The binder covers a helical patch on the target, a nucleotidyl transferase AbiEii/AbiGii toxin family protein from Micromonospora. The patch is strongly charged: arginines stand close to aspartate and glutamate, with a leucine, a threonine and an alanine offering smaller, less polar footholds between them. A binder here has to pair charges correctly and still fill the gaps.

Target sequence: MPCALTTWLTAPPRTSTSLRPLPCRFPVLAFEDAIGLKVRALHDRAAHRDYIDVRAANERLAWSELERLAARHTAGFALEELADRLGGVTERDSRTFRSYGLTEPQVDELRRWALRWEADIRARLANGETGPTGVPDDDWDTYLDQR

The binder is an antibody Fv, with one heavy and one light variable domain. Residues are numbered sequentially along each chain, not by an antibody scheme.

Starting design, heavy then light: VH: EVQLQESGPSLVKPSQTLSLTCSVTGDSISNDDWSWIRKFPGNKLEYMGYIDTNGYTFYHPSLKSRISITRDTSKNQYYLQLNSVTTEDTATYYCASDDGSVWGAGTTVTVSS VL: DIVLTQSPATLSVTPGDSVSLSCRASQSISKLLHWYQQKSHESPRLLIKYANMLESGIPSRFSGSGSGTDFTLSINSVETEDFGMYFCQQELSTLLTFGGGTKLEIK

Folding the sequences together gives this model.
Amino acid sequence: MPCALTTWLTAPPRTSTSLRPLPCRFPVLAFEDAIGLKVRALHDRAAHRDYIDVRAANERLAWSELERLAARHTAGFALEELADRLGGVTERDSRTFRSYGLTEPQVDELRRWALRWEADIRARLANGETGPTGVPDDDWDTYLDQR
Amino acid sequence: EVQLQESGPSLVKPSQTLSLTCSVTGDSISNDDWSWIRKFPGNKLEYMGYIDTNGYTFYHPSLKSRISITRDTSKNQYYLQLNSVTTEDTATYYCASDDGSVWGAGTTVTVSS
Amino acid sequence: DIVLTQSPATLSVTPGDSVSLSCRASQSISKLLHWYQQKSHESPRLLIKYANMLESGIPSRFSGSGSGTDFTLSINSVETEDFGMYFCQQELSTLLTFGGGTKLEIK
Repeated sequence: MPCALTTWLTAPPRTSTSLRPLPCRFPVLAFEDAIGLKVRALHDRAAHRDYIDVRAANERLAWSELERLAARHTAGFALEELADRLGGVTERDSRTFRSYGLTEPQVDELRRWALRWEADIRARLANGETGPTGVPDDDWDTYLDQR
Repeated sequence: EVQLQESGPSLVKPSQTLSLTCSVTGDSISNDDWSWIRKFPGNKLEYMGYIDTNGYTFYHPSLKSRISITRDTSKNQYYLQLNSVTTEDTATYYCASDDGSVWGAGTTVTVSS
Repeated sequence: DIVLTQSPATLSVTPGDSVSLSCRASQSISKLLHWYQQKSHESPRLLIKYANMLESGIPSRFSGSGSGTDFTLSINSVETEDFGMYFCQQELSTLLTFGGGTKLEIK
């Protein structure tokens, strides 16, 4: 069981430094795979918690890194789909965000964050970027079995 | 309830420095980002810059050589300095929270000999 | 710099009319577009954030729509207190910019 991953993604980090201090038995690669699954959830589902979890991951990983990690775990990964899901943040009710413990200013910052990422993706697509390739579904199932 | 009030001179001579104060009540200025905006004759709004919760600033590129935004957290005030003013700097100056939710009443400054 | 072009410059209407005000961005800005109202001798008042999210205390006759480059502020059944200037503002970049405004005036 990933001992610190869920706690890390749902709580502010104590420092802005390395993930090495976390009391966790899993290697760095397992951590990156778990983050890839969180971004996949945003790409495929875009529920309230998916925005929250990926925003927390962005405190340590750049948008480009999150995109690459998601592509490793998402059959049919498309930057256009991720952008569409990010733009959908304005359709998510504030009350449900607040039920996860966010204040109104934090919900506002989360929406601004998602919309800025959408705008970045759409600008890159307009300039000809095609994004990282998705990982086949059977590779995804193999990853899940290792948990 | 957060309130903002601008204060400073209404008339400044060309080449002088324009200095304005924004007094904030109802919250600590350390808890938010704060901005200066001006409105020219003819209803054109210009965002001048902000100071963030950590005291870091951002300035409009056209003003960067002559603008300074500072704060004094003990007085709960933040300030605008605009050096080497010309008649083109005649405007109504507003202080505001950077998210646009709270504005001061505005102060009209005329730059004239 | 991101340029916001508002049209029309002036819109003359009778109370009870429904109106739409346009804001067009020089590049895609997602939904990072806000609307302000400024009446004579008053400070700007935030109406709508993120293209379509109505601010607390703003009457429901105001609504916003759009994403990318084309945005609309709609007022259903204009009331006498609605006359004044309307500005759009983008927040994609740290350098915030405003549109030139639309004056809503009584016919």

Both the structures and the binding outcomes on this page are computed, not measured, and whether any of these designs really binds is unknown.

In the starting design, the light chain does most of the work. In CDR-L1, K31 forms a salt bridge with target E91 and hydrogen bonds with T90 and the backbone of G87, while L32 packs against R112, L115 and R116. Framework K49 pairs with D108. In CDR-L2, Y50 lies across D108, R111, R112 and L115. Each design below edits the parent, meaning the best-predicted design so far.

## Design 1: light S30I

Here's the takeaway for light S30I: predicted binding deteriorates badly, and the parent stays. S30 sits in CDR-L1, where its small polar side chain hydrogen-bonds to target E118. Isoleucine cannot make that bond, and the model no longer places the residue with confidence. The likely reason is that a greasy side chain is a poor partner for a glutamate.

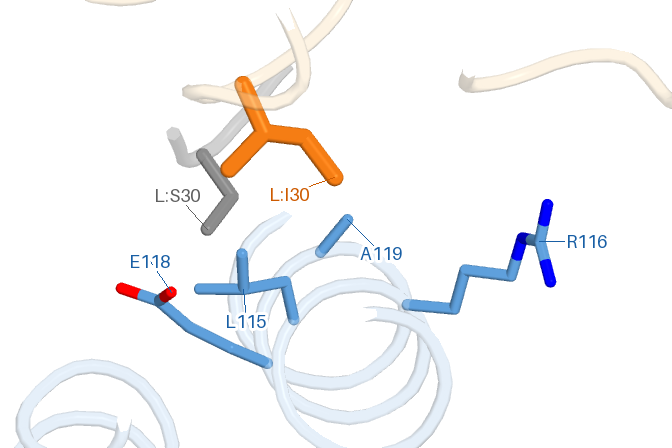
Close-up of light S30I near target L115, R116, E118 and A119, with the old side chain in gray, the new one in orange and the target's residues in blue. The close-ups each come from a single predicted structure, whose polar contacts are dashed; the description keeps to bonds found in a majority of the models.

## Design 2: light S30N

Should light S30N be adopted, the target is predicted to be held more weakly, though the drop is smaller than with isoleucine. The parent stays. Asparagine keeps the hydrogen bond to target E118 and adds one from its side chain to the backbone of L115. Elsewhere, light Y50 gains packing on T90 but loses it on D108 and R112, and light M53 loses R111. The lost packing may outweigh the extra hydrogen bond.

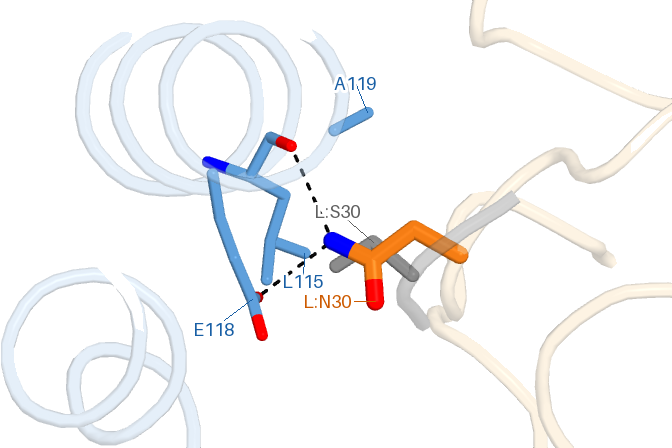
Close-up of light S30N with target L115, E118 and A119.

## Design 3: light S30K, K31L and N52Q

Introduced into the binder together, light S30K, K31L and N52Q give a predicted affinity that is severely compromised, so the parent is unchanged. None of the three new side chains settles into a reliable modelled position. In the parent, S30 bonds to target E118, K31 holds E91, T90 and G87, and N52, in CDR-L2, only grazes E91. Leucine at 31 can supply neither the charge nor the hydrogen bonds of lysine, which probably hurts, but this design cannot separate the three effects.

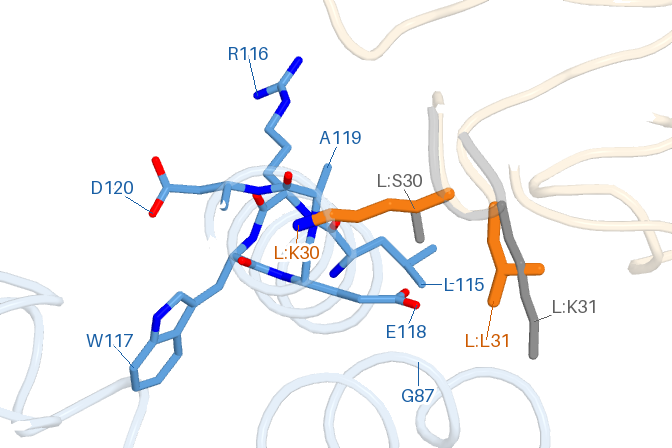
Close-up of light K31L and S30K, laid onto the earlier design's pose, with target G87, L115, R116, W117, E118, A119 and D120.

## Design 4: light L32Q, Y50S and L92T

Here's the takeaway for light L32Q, Y50S and L92T: predicted binding deteriorates badly, and the parent is kept. In the parent, L32 packs on target R112, L115 and R116. Y50 adds broad packing and hydrogen bonds to D108 and R112, while L92, in CDR-L3, lightly meets R116 and A119. The replacements have no trustworthy placement. Serine is far smaller than tyrosine and has no ring, so lost coverage at 50 is a plausible cause, though the blame cannot be divided.

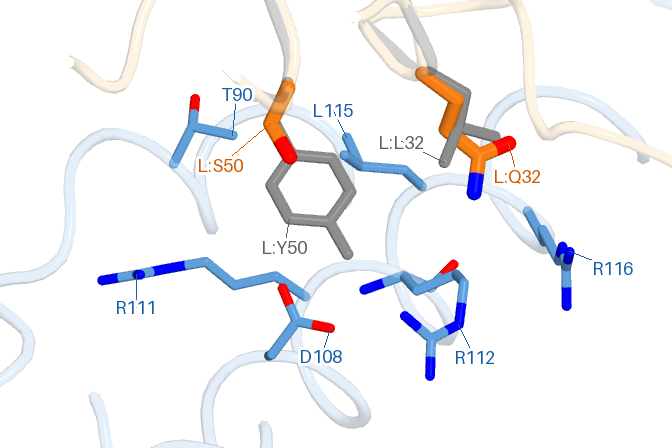
Close-up of light Y50S and L32Q, laid onto the earlier design's pose, with target T90, D108, R111, R112, L115 and R116.

## Design 5: light Y50N, E91D and L92I

Should light Y50N, E91D and L92I be adopted, the target is predicted to be held far more weakly. The parent carries on. Light E91, in CDR-L3, packs on target R112 and hydrogen-bonds through its backbone to R116; L92 makes only light contact beside it. All three new residues are placed without confidence. Asparagine is polar like tyrosine but lacks the aromatic ring, which may cost packing around D108 and R112. The other two edits may also contribute.

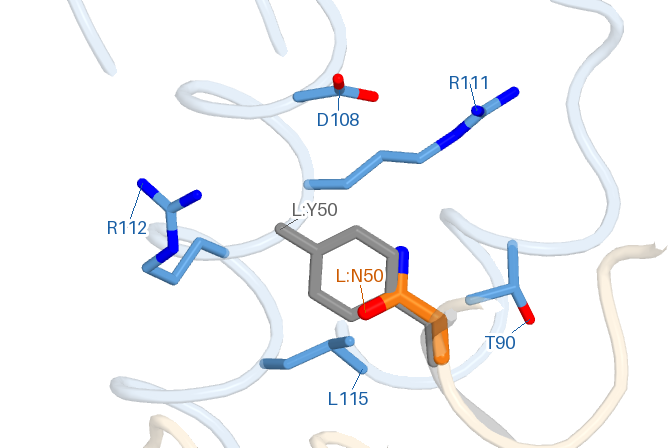
Close-up of light Y50N with target T90, D108, R111, R112 and L115.

## Design 6: light N52H

Introduced into the binder, light N52H gives a predicted affinity that is improved, and this design becomes the parent. N52 in CDR-L2 makes only slight contact with target E91. Histidine instead hydrogen-bonds to T90 and packs against it, and light Y50 now reaches T90 as well. The larger ring, still able to hydrogen-bond, plausibly makes better use of this edge of the patch.

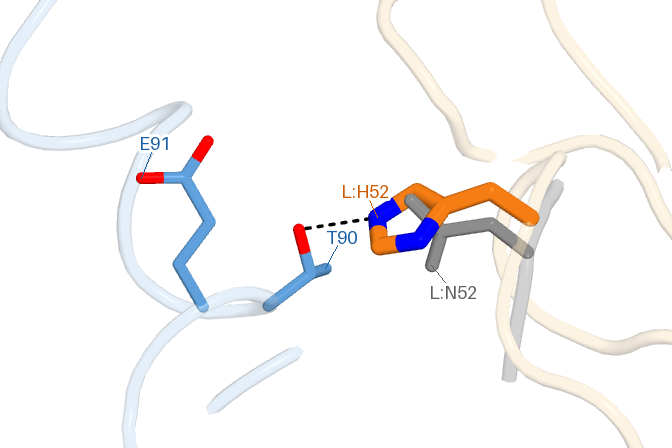
Close-up of light N52H with target T90 and E91.

## Design 7: light L32I, E91S and L92W

Here's the takeaway for light L32I, E91S and L92W: predicted binding deteriorates, and the parent stays. Isoleucine at 32 still packs on target R112 and L115 but loses R116. Tryptophan at 92 keeps the backbone hydrogen bond and packing at R116 and adds A119. Light E91, which forms a salt bridge with R112 in this parent, becomes a serine with only faint contacts. Heavy D32 gains packing on P105, while light H52 loses its packing on T90. Losing the negative charge at 91 may matter most, but the edits are not isolated.

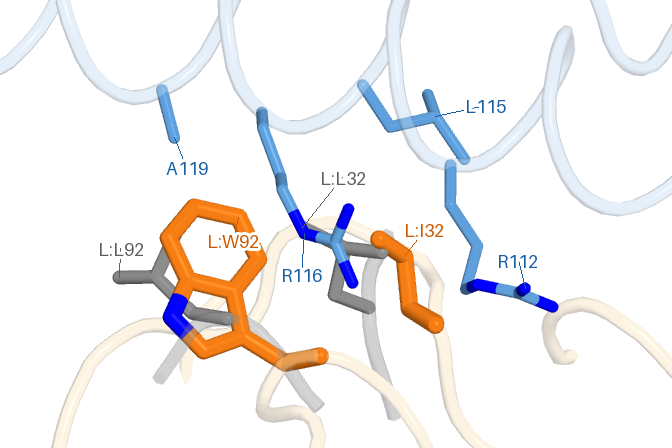
Close-up of light L32I and L92W with target R112, L115, R116 and A119.

## Design 8: light L92I

Should light L92I be adopted, the target is predicted to be held more weakly, so the parent remains. The backbone hydrogen bond from this CDR-L3 position to target R116 survives. What changes is the packing, which moves from R116 to A119. Isoleucine is as greasy as leucine but differently shaped, and that may be enough to spoil the fit; the contacts alone offer only a thin explanation.

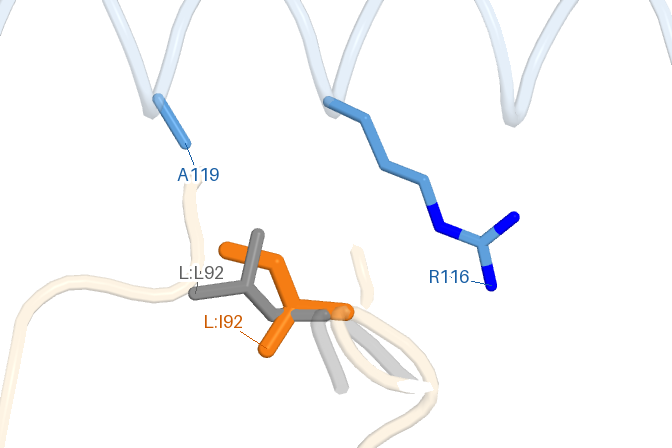
Close-up of light L92I with target R116 and A119.

## Design 9: light S30K

Introduced into the binder, light S30K gives a predicted affinity that is severely compromised. The parent is unchanged. S30 hydrogen-bonds to target E118 and packs on A119, and the lysine has no dependable placement. A positive charge might be expected to suit E118, but R116 is also close by, and repulsion there is one possible reason. Tested alone, this edit is enough to cause a large predicted loss, so it may also have weighed on the earlier triple edit.

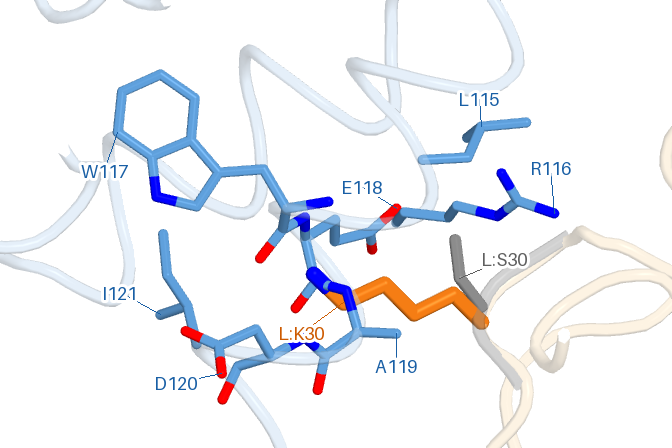
Close-up of light S30K, laid onto the earlier design's pose, with target L115, R116, W117, E118, A119, D120 and I121.

## Design 10: light L32F, E91A and S93G

Here's the takeaway for light L32F, E91A and S93G: predicted binding deteriorates badly, and the parent holds its place. L32 packs on target R112, L115 and R116, light E91 pairs with R112, and S93 just touches R116. None of the replacements is modelled with confidence. Alanine cannot form the salt bridge that glutamate makes, a likely part of the loss, although the bulkier phenylalanine or the glycine could be responsible too.

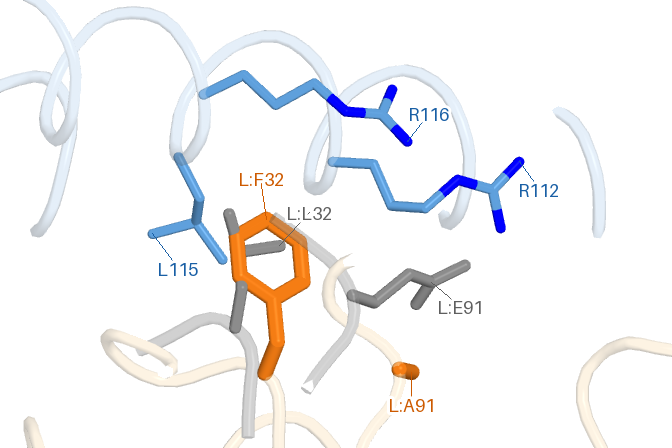
Close-up of light L32F and E91A with target R112, L115 and R116.

## Design 11: light M53D

Should light M53D be adopted, the target is predicted to be held far more weakly, and the parent stays. M53 in CDR-L2 packs on target T90 and R111. Aspartate keeps only a slight contact with T90, and no salt bridge to R111 appears. Light H52 also loses both its hydrogen bond and its packing at T90. The shorter, charged side chain probably cannot replace methionine's long, greasy one.

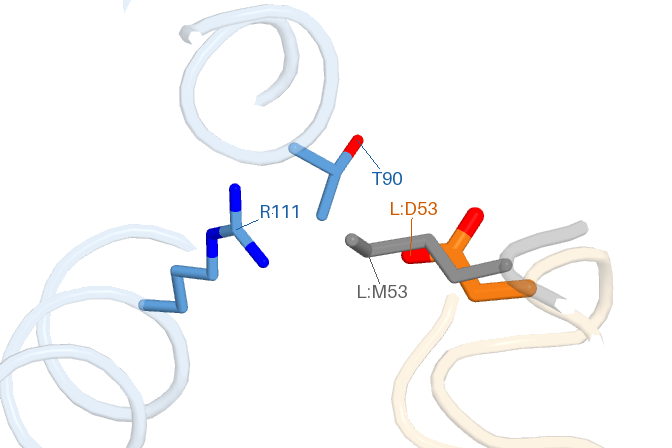
Close-up of light M53D with target T90 and R111.

## Design 12: light S93D

Introduced into the binder, light S93D gives a predicted affinity that is conserved, about level with the parent, which is retained. Serine and aspartate at this CDR-L3 position both make only marginal contact with target R116. The added negative charge forms no modelled salt bridge, which fits the flat result.

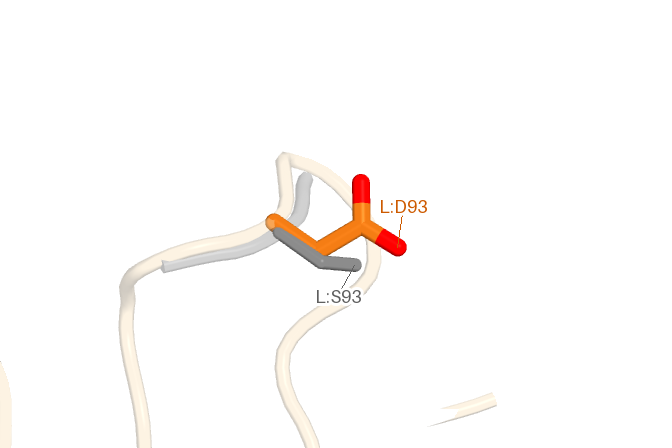
Close-up of light S93D, with no target residue close enough to be drawn.

## Design 13: light Y50V

Here's the takeaway for light Y50V: predicted binding deteriorates badly, and the parent stays. Y50 packs on target T90, D108, R111, R112 and L115 and hydrogen-bonds to D108. Valine keeps only L115. Light M53 loses T90, and light L92 loses its backbone hydrogen bond to R116. New contacts, including a salt bridge from light E91 to R116, do not make up the difference. Valine is probably too small and nonpolar to do tyrosine's job, and here the edit stands alone.

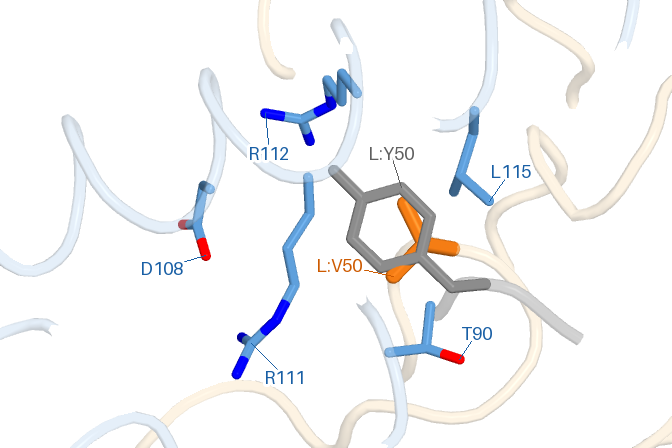
Close-up of light Y50V with target T90, D108, R111, R112 and L115.

## Design 14: heavy D33T, light S30N and light E91D

Should heavy D33T, light S30N and light E91D be adopted, the target is predicted to be held more tightly, and this design becomes the parent. Heavy 33, in CDR-H1, has no lasting target contact before or after. N30 bonds to E118 and the backbone of L115, and D91 keeps glutamate's contacts with R112 and R116. Heavy D98 gains a salt bridge with R112, while light H52 loses its contacts with T90. The extra charge pairing may help. S30N is unfavorable alone in the starting design, so its effect may depend on its surroundings.

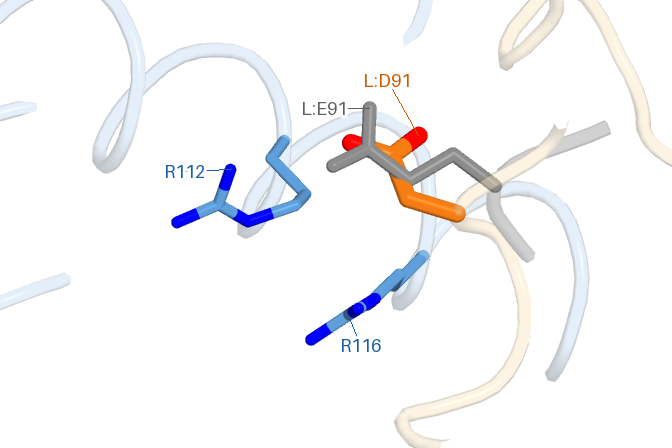
Close-up of light E91D with target R112 and R116.

## Design 15: heavy S30T, light S93T and light T94D

Introduced into the binder together, heavy S30T, light S93T and light T94D give a predicted affinity that is improved, and this design becomes the parent. Heavy 30, in CDR-H1, stays without a settled target contact. In CDR-L3, T93 gains a backbone hydrogen bond to R116, and D94 replaces threonine's faint touch with a salt bridge to the same arginine. Opposite charges plausibly help here, but the three edits are not tested apart.

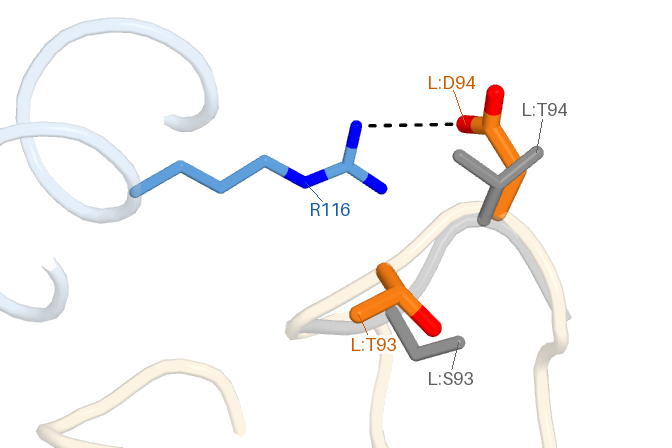
Close-up of light S93T and T94D with target R116.

## The final design

The last parent is the best design overall, and its predicted binding is far stronger than that of the starting design. It carries heavy S30T and D33T with light S30N, N52H, E91D, S93T and T94D.

Final design, heavy then light: VH: EVQLQESGPSLVKPSQTLSLTCSVTGDSITNDTWSWIRKFPGNKLEYMGYIDTNGYTFYHPSLKSRISITRDTSKNQYYLQLNSVTTEDTATYYCASDDGSVWGAGTTVTVSS VL: DIVLTQSPATLSVTPGDSVSLSCRASQSINKLLHWYQQKSHESPRLLIKYAHMLESGIPSRFSGSGSGTDFTLSINSVETEDFGMYFCQQDLTDLLTFGGGTKLEIK

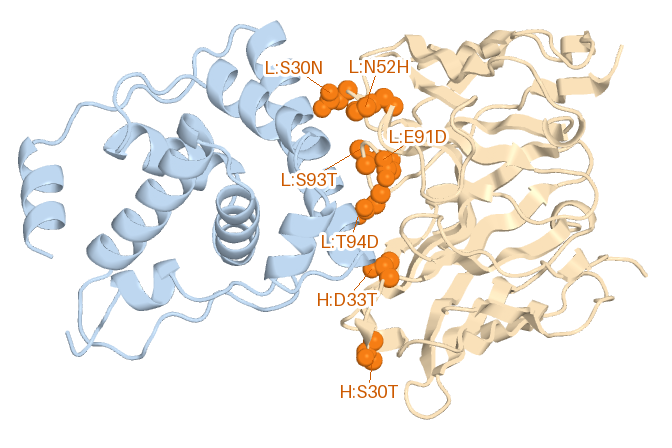
The whole final complex, with the target in pale blue, the binder in pale orange and the side chains that differ from the start as orange spheres.

## What this target wants from a binder

The predictions favor a light chain that answers the target's arginines with acids and its acids with lysine or small polar groups. An acid at light 91 pairs with R112; serine and alanine there appear only in weaker designs, always with other edits. Aspartate at light 94 pairs with R116, and heavy D98 also reaches R112. Light K49 pairs with D108 throughout the favored designs.

Light 50 has the clearest demand: tyrosine, with both its ring and its polar group. Valine alone is predicted to be very costly, and serine and asparagine fare badly in combinations. Light 53 favors methionine over aspartate.

Light 30 suits a small polar residue. Isoleucine and lysine are both predicted to be harmful alone, while asparagine depends on context. Light K31 and L32 look worth keeping, though their replacements are never tested alone. Leucine is preferred to isoleucine at light 92, and light 93 tolerates aspartate. Histidine at light 52 helps when introduced, yet its contact with T90 is absent from the final model, so its lasting role is uncertain.

The main things to avoid are shrinking light Y50, putting grease or positive charge at light 30, and assuming that any added charge will find a partner.